Biochemist: How does an antibody grip a mostly helical surface where positive and negative charges sit side by side, interspersed with nonpolar patches? That is the problem posed by this DUF2294 family protein from an Actinomycetes bacterium.

The target is: MPTTNQGARRADELRAISDAISRITRDGTGRGPVHARAIRDDDAVVVLLSGGLTKGEQSLVDDGRPDAVLALRREFQDLLRPEYVAAVEEITGRRVVTFMSTNTTMPDHAAEIFLLGDALEPAPDAG

The starting Fv, with each chain numbered sequentially, is: VH: EVQLVESGGGLVRPGRSLRLSCTVSGFTFSSYNMSWVRQAPGKGLEWISFIRIGRFFGTKEYAASVKGRFTISRDDSKNIAYLQMNSLKTEDTAVYYCTRNGGEFIGGRYISGMLVWGQGTTVTVSS VL: DIQMTQSPSSLSASVGDRVTITCRTSQDILYELAWYQQKPGKAPKLLIFDADTLHTGVPSRFSGSGSGTVFTLTISSLQPEDFAAYYCQQEFDMPYTFGQGTRLEIK

Predicted complex (target, then binder):
Amino acid sequence: MPTTNQGARRADELRAISDAISRITRDGTGRGPVHARAIRDDDAVVVLLSGGLTKGEQSLVDDGRPDAVLALRREFQDLLRPEYVAAVEEITGRRVVTFMSTNTTMPDHAAEIFLLGDALEPAPDAG
Amino acid sequence: EVQLVESGGGLVRPGRSLRLSCTVSGFTFSSYNMSWVRQAPGKGLEWISFIRIGRFFGTKEYAASVKGRFTISRDDSKNIAYLQMNSLKTEDTAVYYCTRNGGEFIGGRYISGMLVWGQGTTVTVSS
Amino acid sequence: DIQMTQSPSSLSASVGDRVTITCRTSQDILYELAWYQQKPGKAPKLLIFDADTLHTGVPSRFSGSGSGTVFTLTISSLQPEDFAAYYCQQEFDMPYTFGQGTRLEIK
């Protein structure tokens, strides 16, 4: 619960992160998560997502094929990595040193994890 | 300057086919998803189709009203998006717009919407 | 599909008036709503994204608010150039859907 200007600024940042990750996911897979929430502790950003499996993926899970869905999701998350990393770097102003991603299917959850490094140099001032 | 220019509209009889083109310039086309949106005379906007970039396997989405009859495609080497419209019906009469989707940060926020629109091309389906 | 319902469907107002347009959604779409303005014979133009954030170059008399299932677009002091159609659009889930539109006439 933010109670200061610093707390309000952090809350806006976390919302911007979770919104960006949700939108990038939707652009790539066609299905955005039902919920997304970002958490930050010093140098770690964690985005927790739920409800992101497509109807086809959910059908495969229901049919006893969750490993196929997990493999596909790993491929998509690797493909989305450049956009995810760029979004977190843009919003936080810090380099992403490590990106990790994992899913479960029952329940349908994902975690996108970003370990932050040094501050990025500001973009050149155009004038 | 970023530009989208639709072409290929015209008058056709029901049951016939027509192919629309959207020629783009001023940006790296292969980096952006694309949509088609239509507007029947005196009516509102209807999003009808979407195609992803090659990194997302060029996957496609369709509104139910056109699924099975319309095909979106793109040729990144020519900077052209296409909409192939088969089995045209009188209710397909509309102005058709192509749009560039998403992929930008504005004010610290990631935008996934339709920021850039063409001027539209008119398709009239009548006996 | 997520249904989008705008109210009113049309309205007339005078220059200087405050105008409010409402968009209701058939399910919770968080903050993922955009507002578009369309003048006769022109392509739509993005006004507001993320429910409350003005797109670059949009006059500050435009504002958006809301979350979940109810959203509003407000024009605080109507100008002659604001007569147009206005559309809300959800960006939460495909197929992206638009409201039916609100026609604003200036009198």

Structural biologist: Every structure and binding effect here is a computed estimate, not a measurement. At the start, heavy Y110 and several light residues meet the target's stretch from R15 to D27. Heavy F56 and F57 cover target L80 and L79, and heavy F105 lies against target A87, E90 and I91. Each mutant is compared with the baseline, the best design so far.

Biochemist: Take light F92L. The phenylalanine's backbone hydrogen-bonds to target R26. How does this mutant fare?

Structural biologist: It is predicted to fare better and becomes the baseline. The leucine only grazes R26, but heavy S112 and light Y96 now hydrogen-bond to that arginine. Perhaps the smaller side chain lets R26 settle between them.

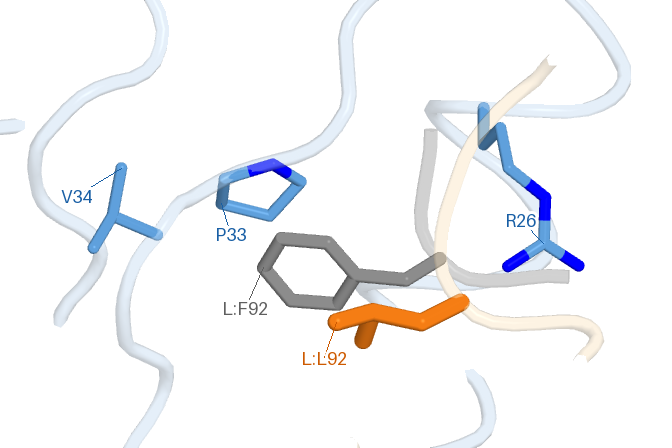
Light F92L near target R26, P33 and V34, with the old side chain gray, the new one orange and target residues blue. Here and below, any dashes link polar atoms that lie close in one sampled model; only those that persist from model to model count as bonds in the text.

Biochemist: In heavy G107I/S112N with light Y31T/L92F, G107 has no stable contact, S112 meets target R23 and R26, Y31 rests on target R15, and L92 grazes R26. Does this mutant retain less affinity?

Structural biologist: Yes, far less is predicted, and no reliable pose emerges. Asparagine may crowd the serine's place, and threonine lacks tyrosine's reach, but the mutations cannot be separated.

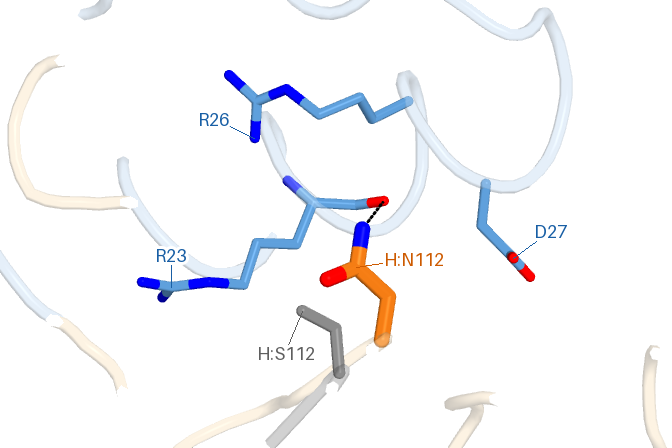
Heavy S112N with target R23, R26 and D27.

Biochemist: Heavy R55 forms a salt bridge with target E83 and hydrogen-bonds to the target's L79 backbone, while heavy G108 brushes target A16 and I91. Is R55Y/G108D a gain-of-binding mutant?

Structural biologist: No, predicted binding falls steeply, and the model cannot place the antibody with confidence. Tyrosine cannot replace the charge pair, and aspartate may be unwelcome beside nonpolar residues. Either could be responsible.

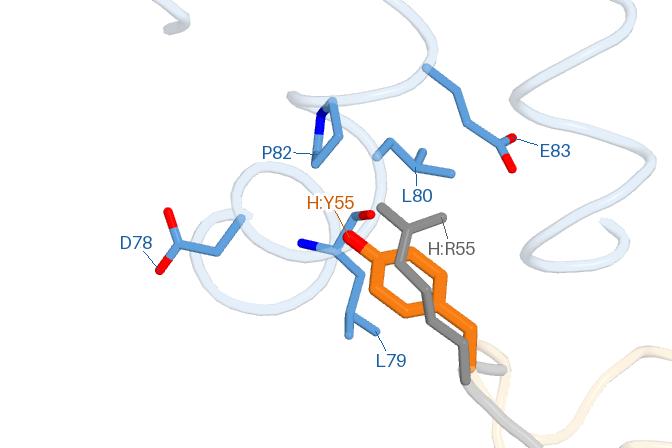
Heavy R55Y, laid onto the baseline pose, near target L79, P82 and E83.

Biochemist: Neither heavy N101 nor heavy G107 touches the target consistently. Does N101S/G107E hold on more tightly?

Structural biologist: Seemingly not; its modelled grip loosens greatly, leaving no dependable pose. The contacts do not explain this, though the shape of CDR-H3 could be affected.

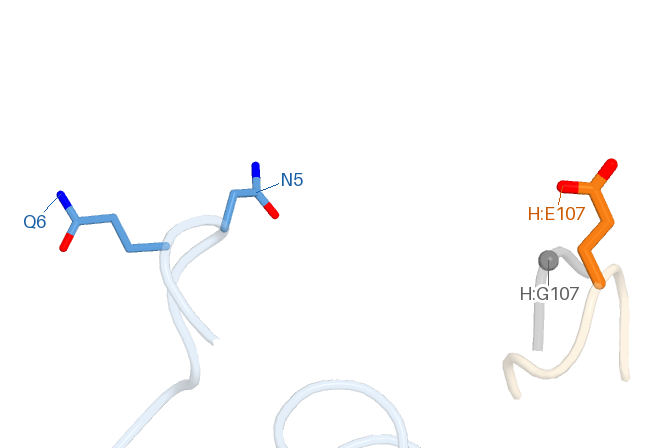
Heavy G107E with target N5 and Q6.

Biochemist: Heavy R109 pairs with target D19 but also sits near the like charges of target R15 and R23. Does R109Q favour binding or disfavour it?

Structural biologist: The prediction strongly disfavours it, and the docking becomes uncertain. Glutamine removes the repulsion and the attraction together. As this is a lone mutation, I infer that arginine's charge or shape is worth more here than the repulsion costs.

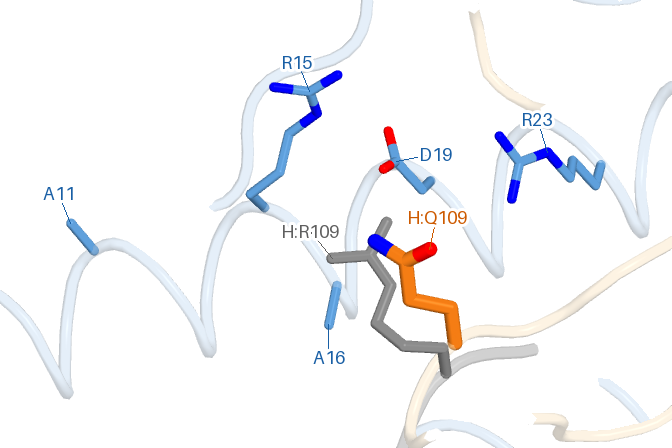
Heavy R109Q with target R15, D19 and R23.

Biochemist: Heavy F56 lies against target G28, L79, L80 and E83, and heavy S112 touches target R23 and hydrogen-bonds to R26. How does F56K/S112A compare?

Structural biologist: It fares far worse in the prediction, with no trustworthy pose. Lysine brings charge to a largely nonpolar patch, and alanine has no hydroxyl for R26. Both are plausible causes.

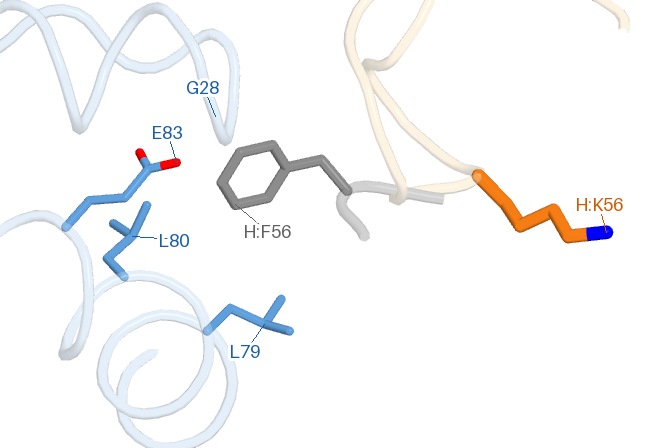
Heavy F56K, laid onto the baseline pose, with target G28, L79, L80 and E83.

Biochemist: Consider heavy G54E with light L30R/T53V/L92I. Of the old residues, only L92 reaches the target, lightly, at R26. Does this mutant retain less affinity?

Structural biologist: No, it is predicted to hold more, and the whole set enters the baseline. Light R30 forms a salt bridge with target D19, light Y31 gains a hydrogen bond to D19, and the light I92 backbone bonds to R26. Heavy E54 and light V53 make no lasting contact. Better pairing with D19 is an appealing explanation, but no mutation is tested alone.

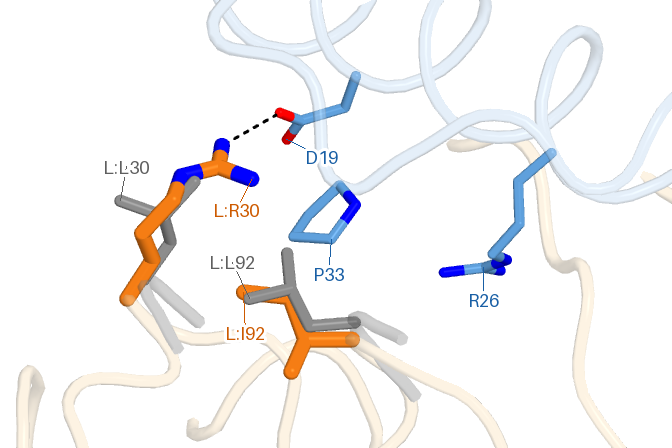
Light L92I and L30R with target D19, R26 and P33.

Biochemist: Heavy Y110 nestles against target A20, R23 and I24 and hydrogen-bonds to R23 and D27. Light Y31 covers target R15 and bonds to D19. Does heavy Y110N with light Y31V count as a gain of binding?

Structural biologist: No, a large loss is predicted. N110 only skims A20 and R23, and V31 hardly reaches D19. The antibody shifts, with light D28 and R30 meeting target V34 while heavy F105 leaves target A87. The small replacements probably cannot supply the packing and hydrogen bonds of the tyrosines.

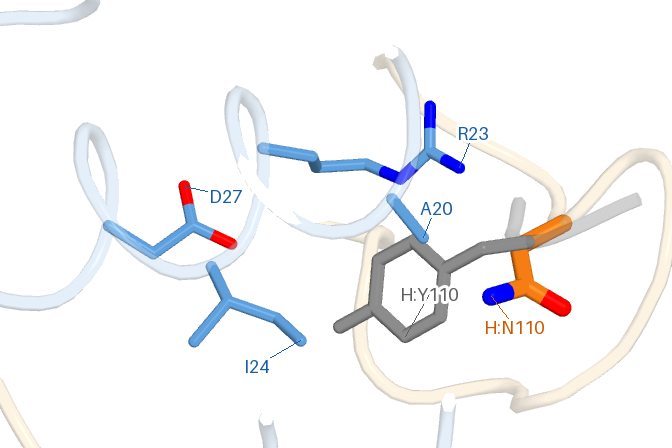
Heavy Y110N with target A20, R23, I24 and D27.

Biochemist: In heavy F50I/R55K/F56D/R109K, F50 brushes target D27, R55 and R109 pair with target E83 and D19, and F56 covers target G28, L79 and L80. Is the hold any tighter?

Structural biologist: Seemingly not; the computed grip is much looser and no pose is convincing. The lysines keep the charge but lose arginine's broad hydrogen-bonding group, and aspartate suits a leucine patch poorly. Their shares of the loss are unknown.

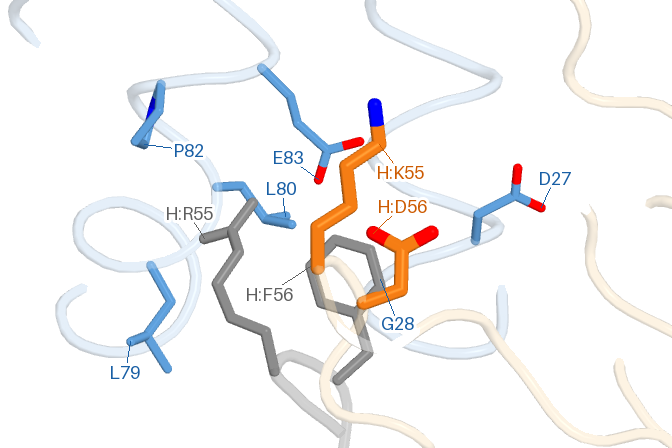
Heavy F56D and R55K with target G28, L79, L80 and E83.

Biochemist: Heavy F105 sits against target A87, E90 and I91, and heavy S112 bonds to target R26. Does F105Y/S112G favour binding?

Structural biologist: It disfavours it heavily in the model, which finds no secure placement. The hydroxyl added at 105 may be awkward to bury, or the one removed at 112 may be missed.

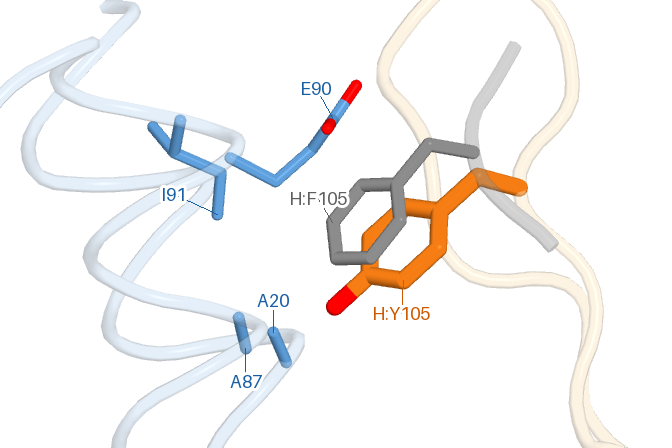
Heavy F105Y with target A20, A87, E90 and I91.

Biochemist: Heavy F56Y/R109K/Y110W/L115I keeps each residue in its chemical class. F56 covers the target's leucine patch, R109 pairs with target D19, Y110 bonds to target R23 and D27, and L115 has no regular contact. How does it do?

Structural biologist: Far worse, by prediction. Y56 gains a hydrogen bond to target E83, but heavy R55 loses its salt bridge there. W110 still packs against A20, R23 and I24, without the tyrosine's hydrogen bonds, and neither K109 nor I115 holds a contact. Similar side chains seem unable to preserve the polar network, though none can be singled out.

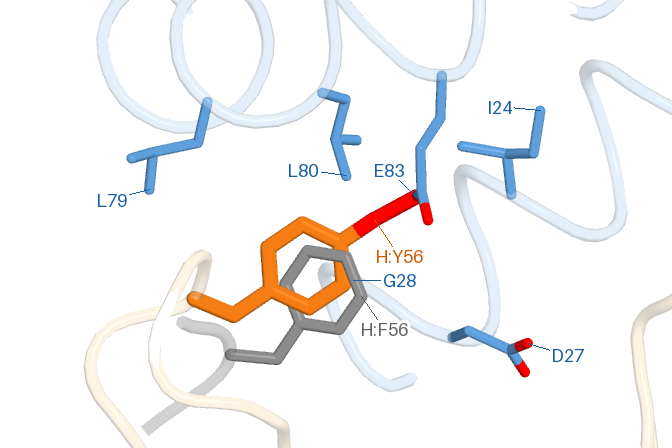
Heavy F56Y with target G28, L79, L80 and E83.

Biochemist: Heavy N33 hydrogen-bonds to the target's D27 backbone, and light Y31 touches target R15 and bonds to D19. Does heavy N33Q with light Y31H retain less affinity?

Structural biologist: Yes, it is expected to retain less. Q33 merely brushes D27, while H31 keeps the D19 bond but loses R15. Glutamine may be too long, histidine too short, or both.

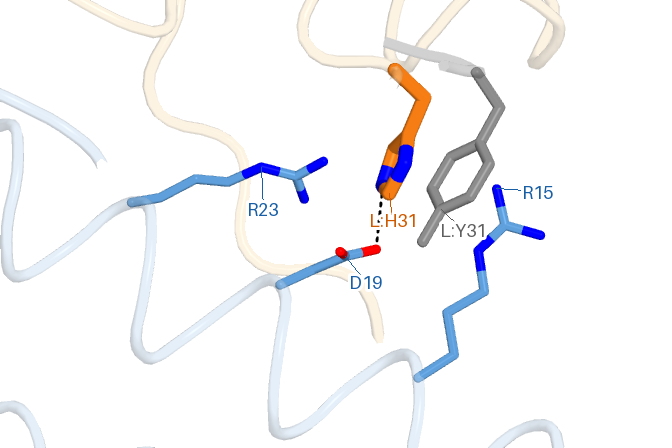
Light Y31H with target R15, D19 and R23.

Biochemist: Heavy G107 has no persistent contact, and heavy G108 just reaches target A16 and I91. Should G107K/G108L be considered a gain-of-binding mutant?

Structural biologist: Yes, it gains predicted binding, and both mutations join the baseline. K107 stays clear of the target, and L108 only brushes A16, E90 and I91, so contacts explain little. Replacing the glycines might stiffen the loop, but earlier mutants that replaced one or the other lost ground, so flexibility alone is an incomplete account.

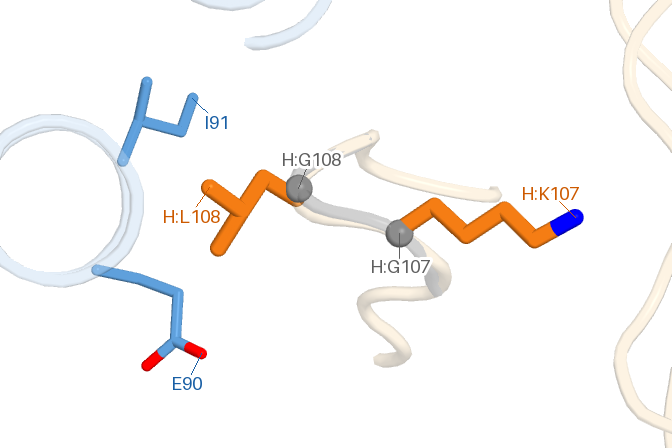
Heavy G108L and G107K with target E90 and I91.

Biochemist: Heavy F56 rests on target G28, L79 and L80. Light D50 pairs with target R23, close to the like charge of D19. Does heavy F56W with light D50E hold more tightly?

Structural biologist: Seemingly not; its predicted grip loosens. W56 extends to target T29 and F76, and E50 keeps the salt bridge. However, heavy N33 loses its bond to the D27 backbone, and heavy R52 and light Y96 lose theirs to R26. The extra bulk of either mutation may displace these neighbours.

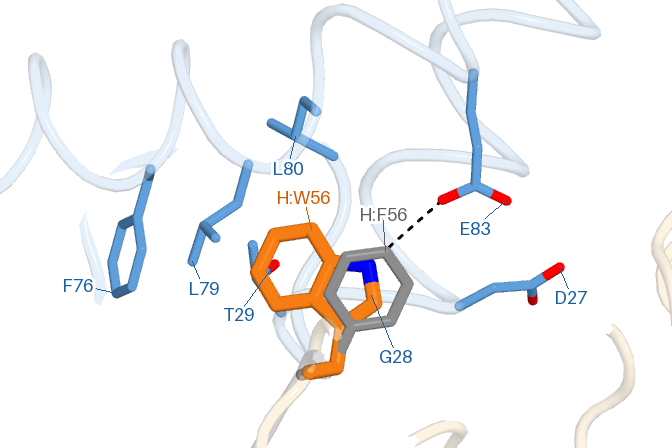
Heavy F56W with target G28, T29, F76, L79 and L80.

Biochemist: Heavy S112 hydrogen-bonds to target R26. Does S112Y favour binding or disfavour it?

Structural biologist: It is predicted to disfavour it greatly. The tyrosine lies against target R23 and D27 and bonds to D27 instead. Heavy N33 and R52 turn to D27's side chain, giving up backbone bonds to D27 and R26, respectively. The position seems to need serine's small size and hydroxyl together, which would also fit the asparagine, alanine and glycine mutants, although those carry other changes.

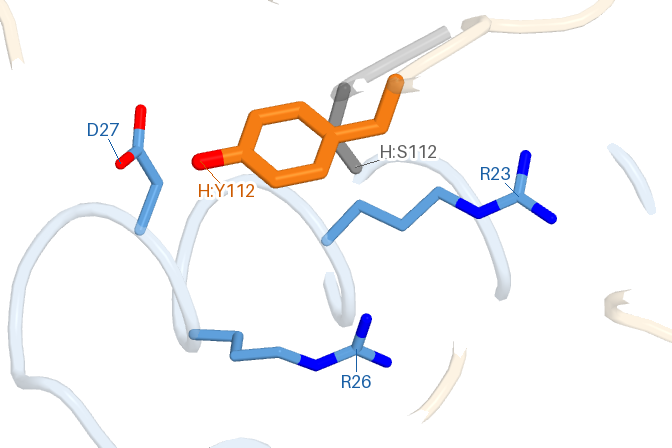
Heavy S112Y with target R23, R26 and D27.

Biochemist: Which design is best overall?

Structural biologist: The one carrying heavy G54E/G107K/G108L and light L30R/T53V/F92I. Its predicted binding is far better than the start's, and its modelled interface is confident.

Its sequence is: VH: EVQLVESGGGLVRPGRSLRLSCTVSGFTFSSYNMSWVRQAPGKGLEWISFIRIERFFGTKEYAASVKGRFTISRDDSKNIAYLQMNSLKTEDTAVYYCTRNGGEFIKLRYISGMLVWGQGTTVTVSS VL: DIQMTQSPSSLSASVGDRVTITCRTSQDIRYELAWYQQKPGKAPKLLIFDADVLHTGVPSRFSGSGSGTVFTLTISSLQPEDFAAYYCQQEIDMPYTFGQGTRLEIK

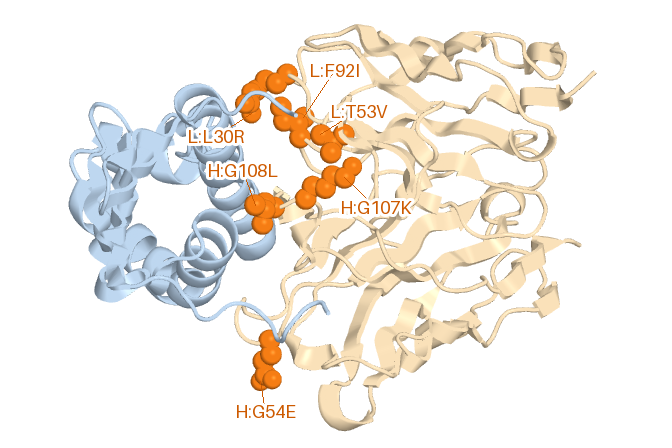
The whole final complex, with the target pale blue, the binder pale orange and side chains that differ from the start as orange spheres.

Biochemist: So what does this target want from a binder?

Structural biologist: The predictions favor aromatic packing surrounded by well-placed polar partners. Phenylalanines at heavy 56 and 57 cover the target's L79 and L80 patch, another at heavy 105 covers A87 and I91, and tyrosine at heavy 110 spans A20 to D27. Target R26 takes hydrogen bonds from heavy S112, light Y96 and the light 91 and 92 backbone, with an aliphatic side chain preferred at 92. Heavy N33 and R52 hold the target backbone nearby.

Among the charges, the models favor heavy R55 facing target E83, light R30 and Y31 facing D19, and light E32 and D50 facing R23. Heavy R109 is worth keeping, even though its D19 salt bridge is absent from the final model.

The predictions warn most directly against glutamine at heavy 109 and bulk at heavy 112. Combined mutants also suggest avoiding charge at heavy 56, smaller replacements for heavy Y110 and light Y31, and larger side chains that add contact at the expense of the hydrogen bonds around target R26 and D27.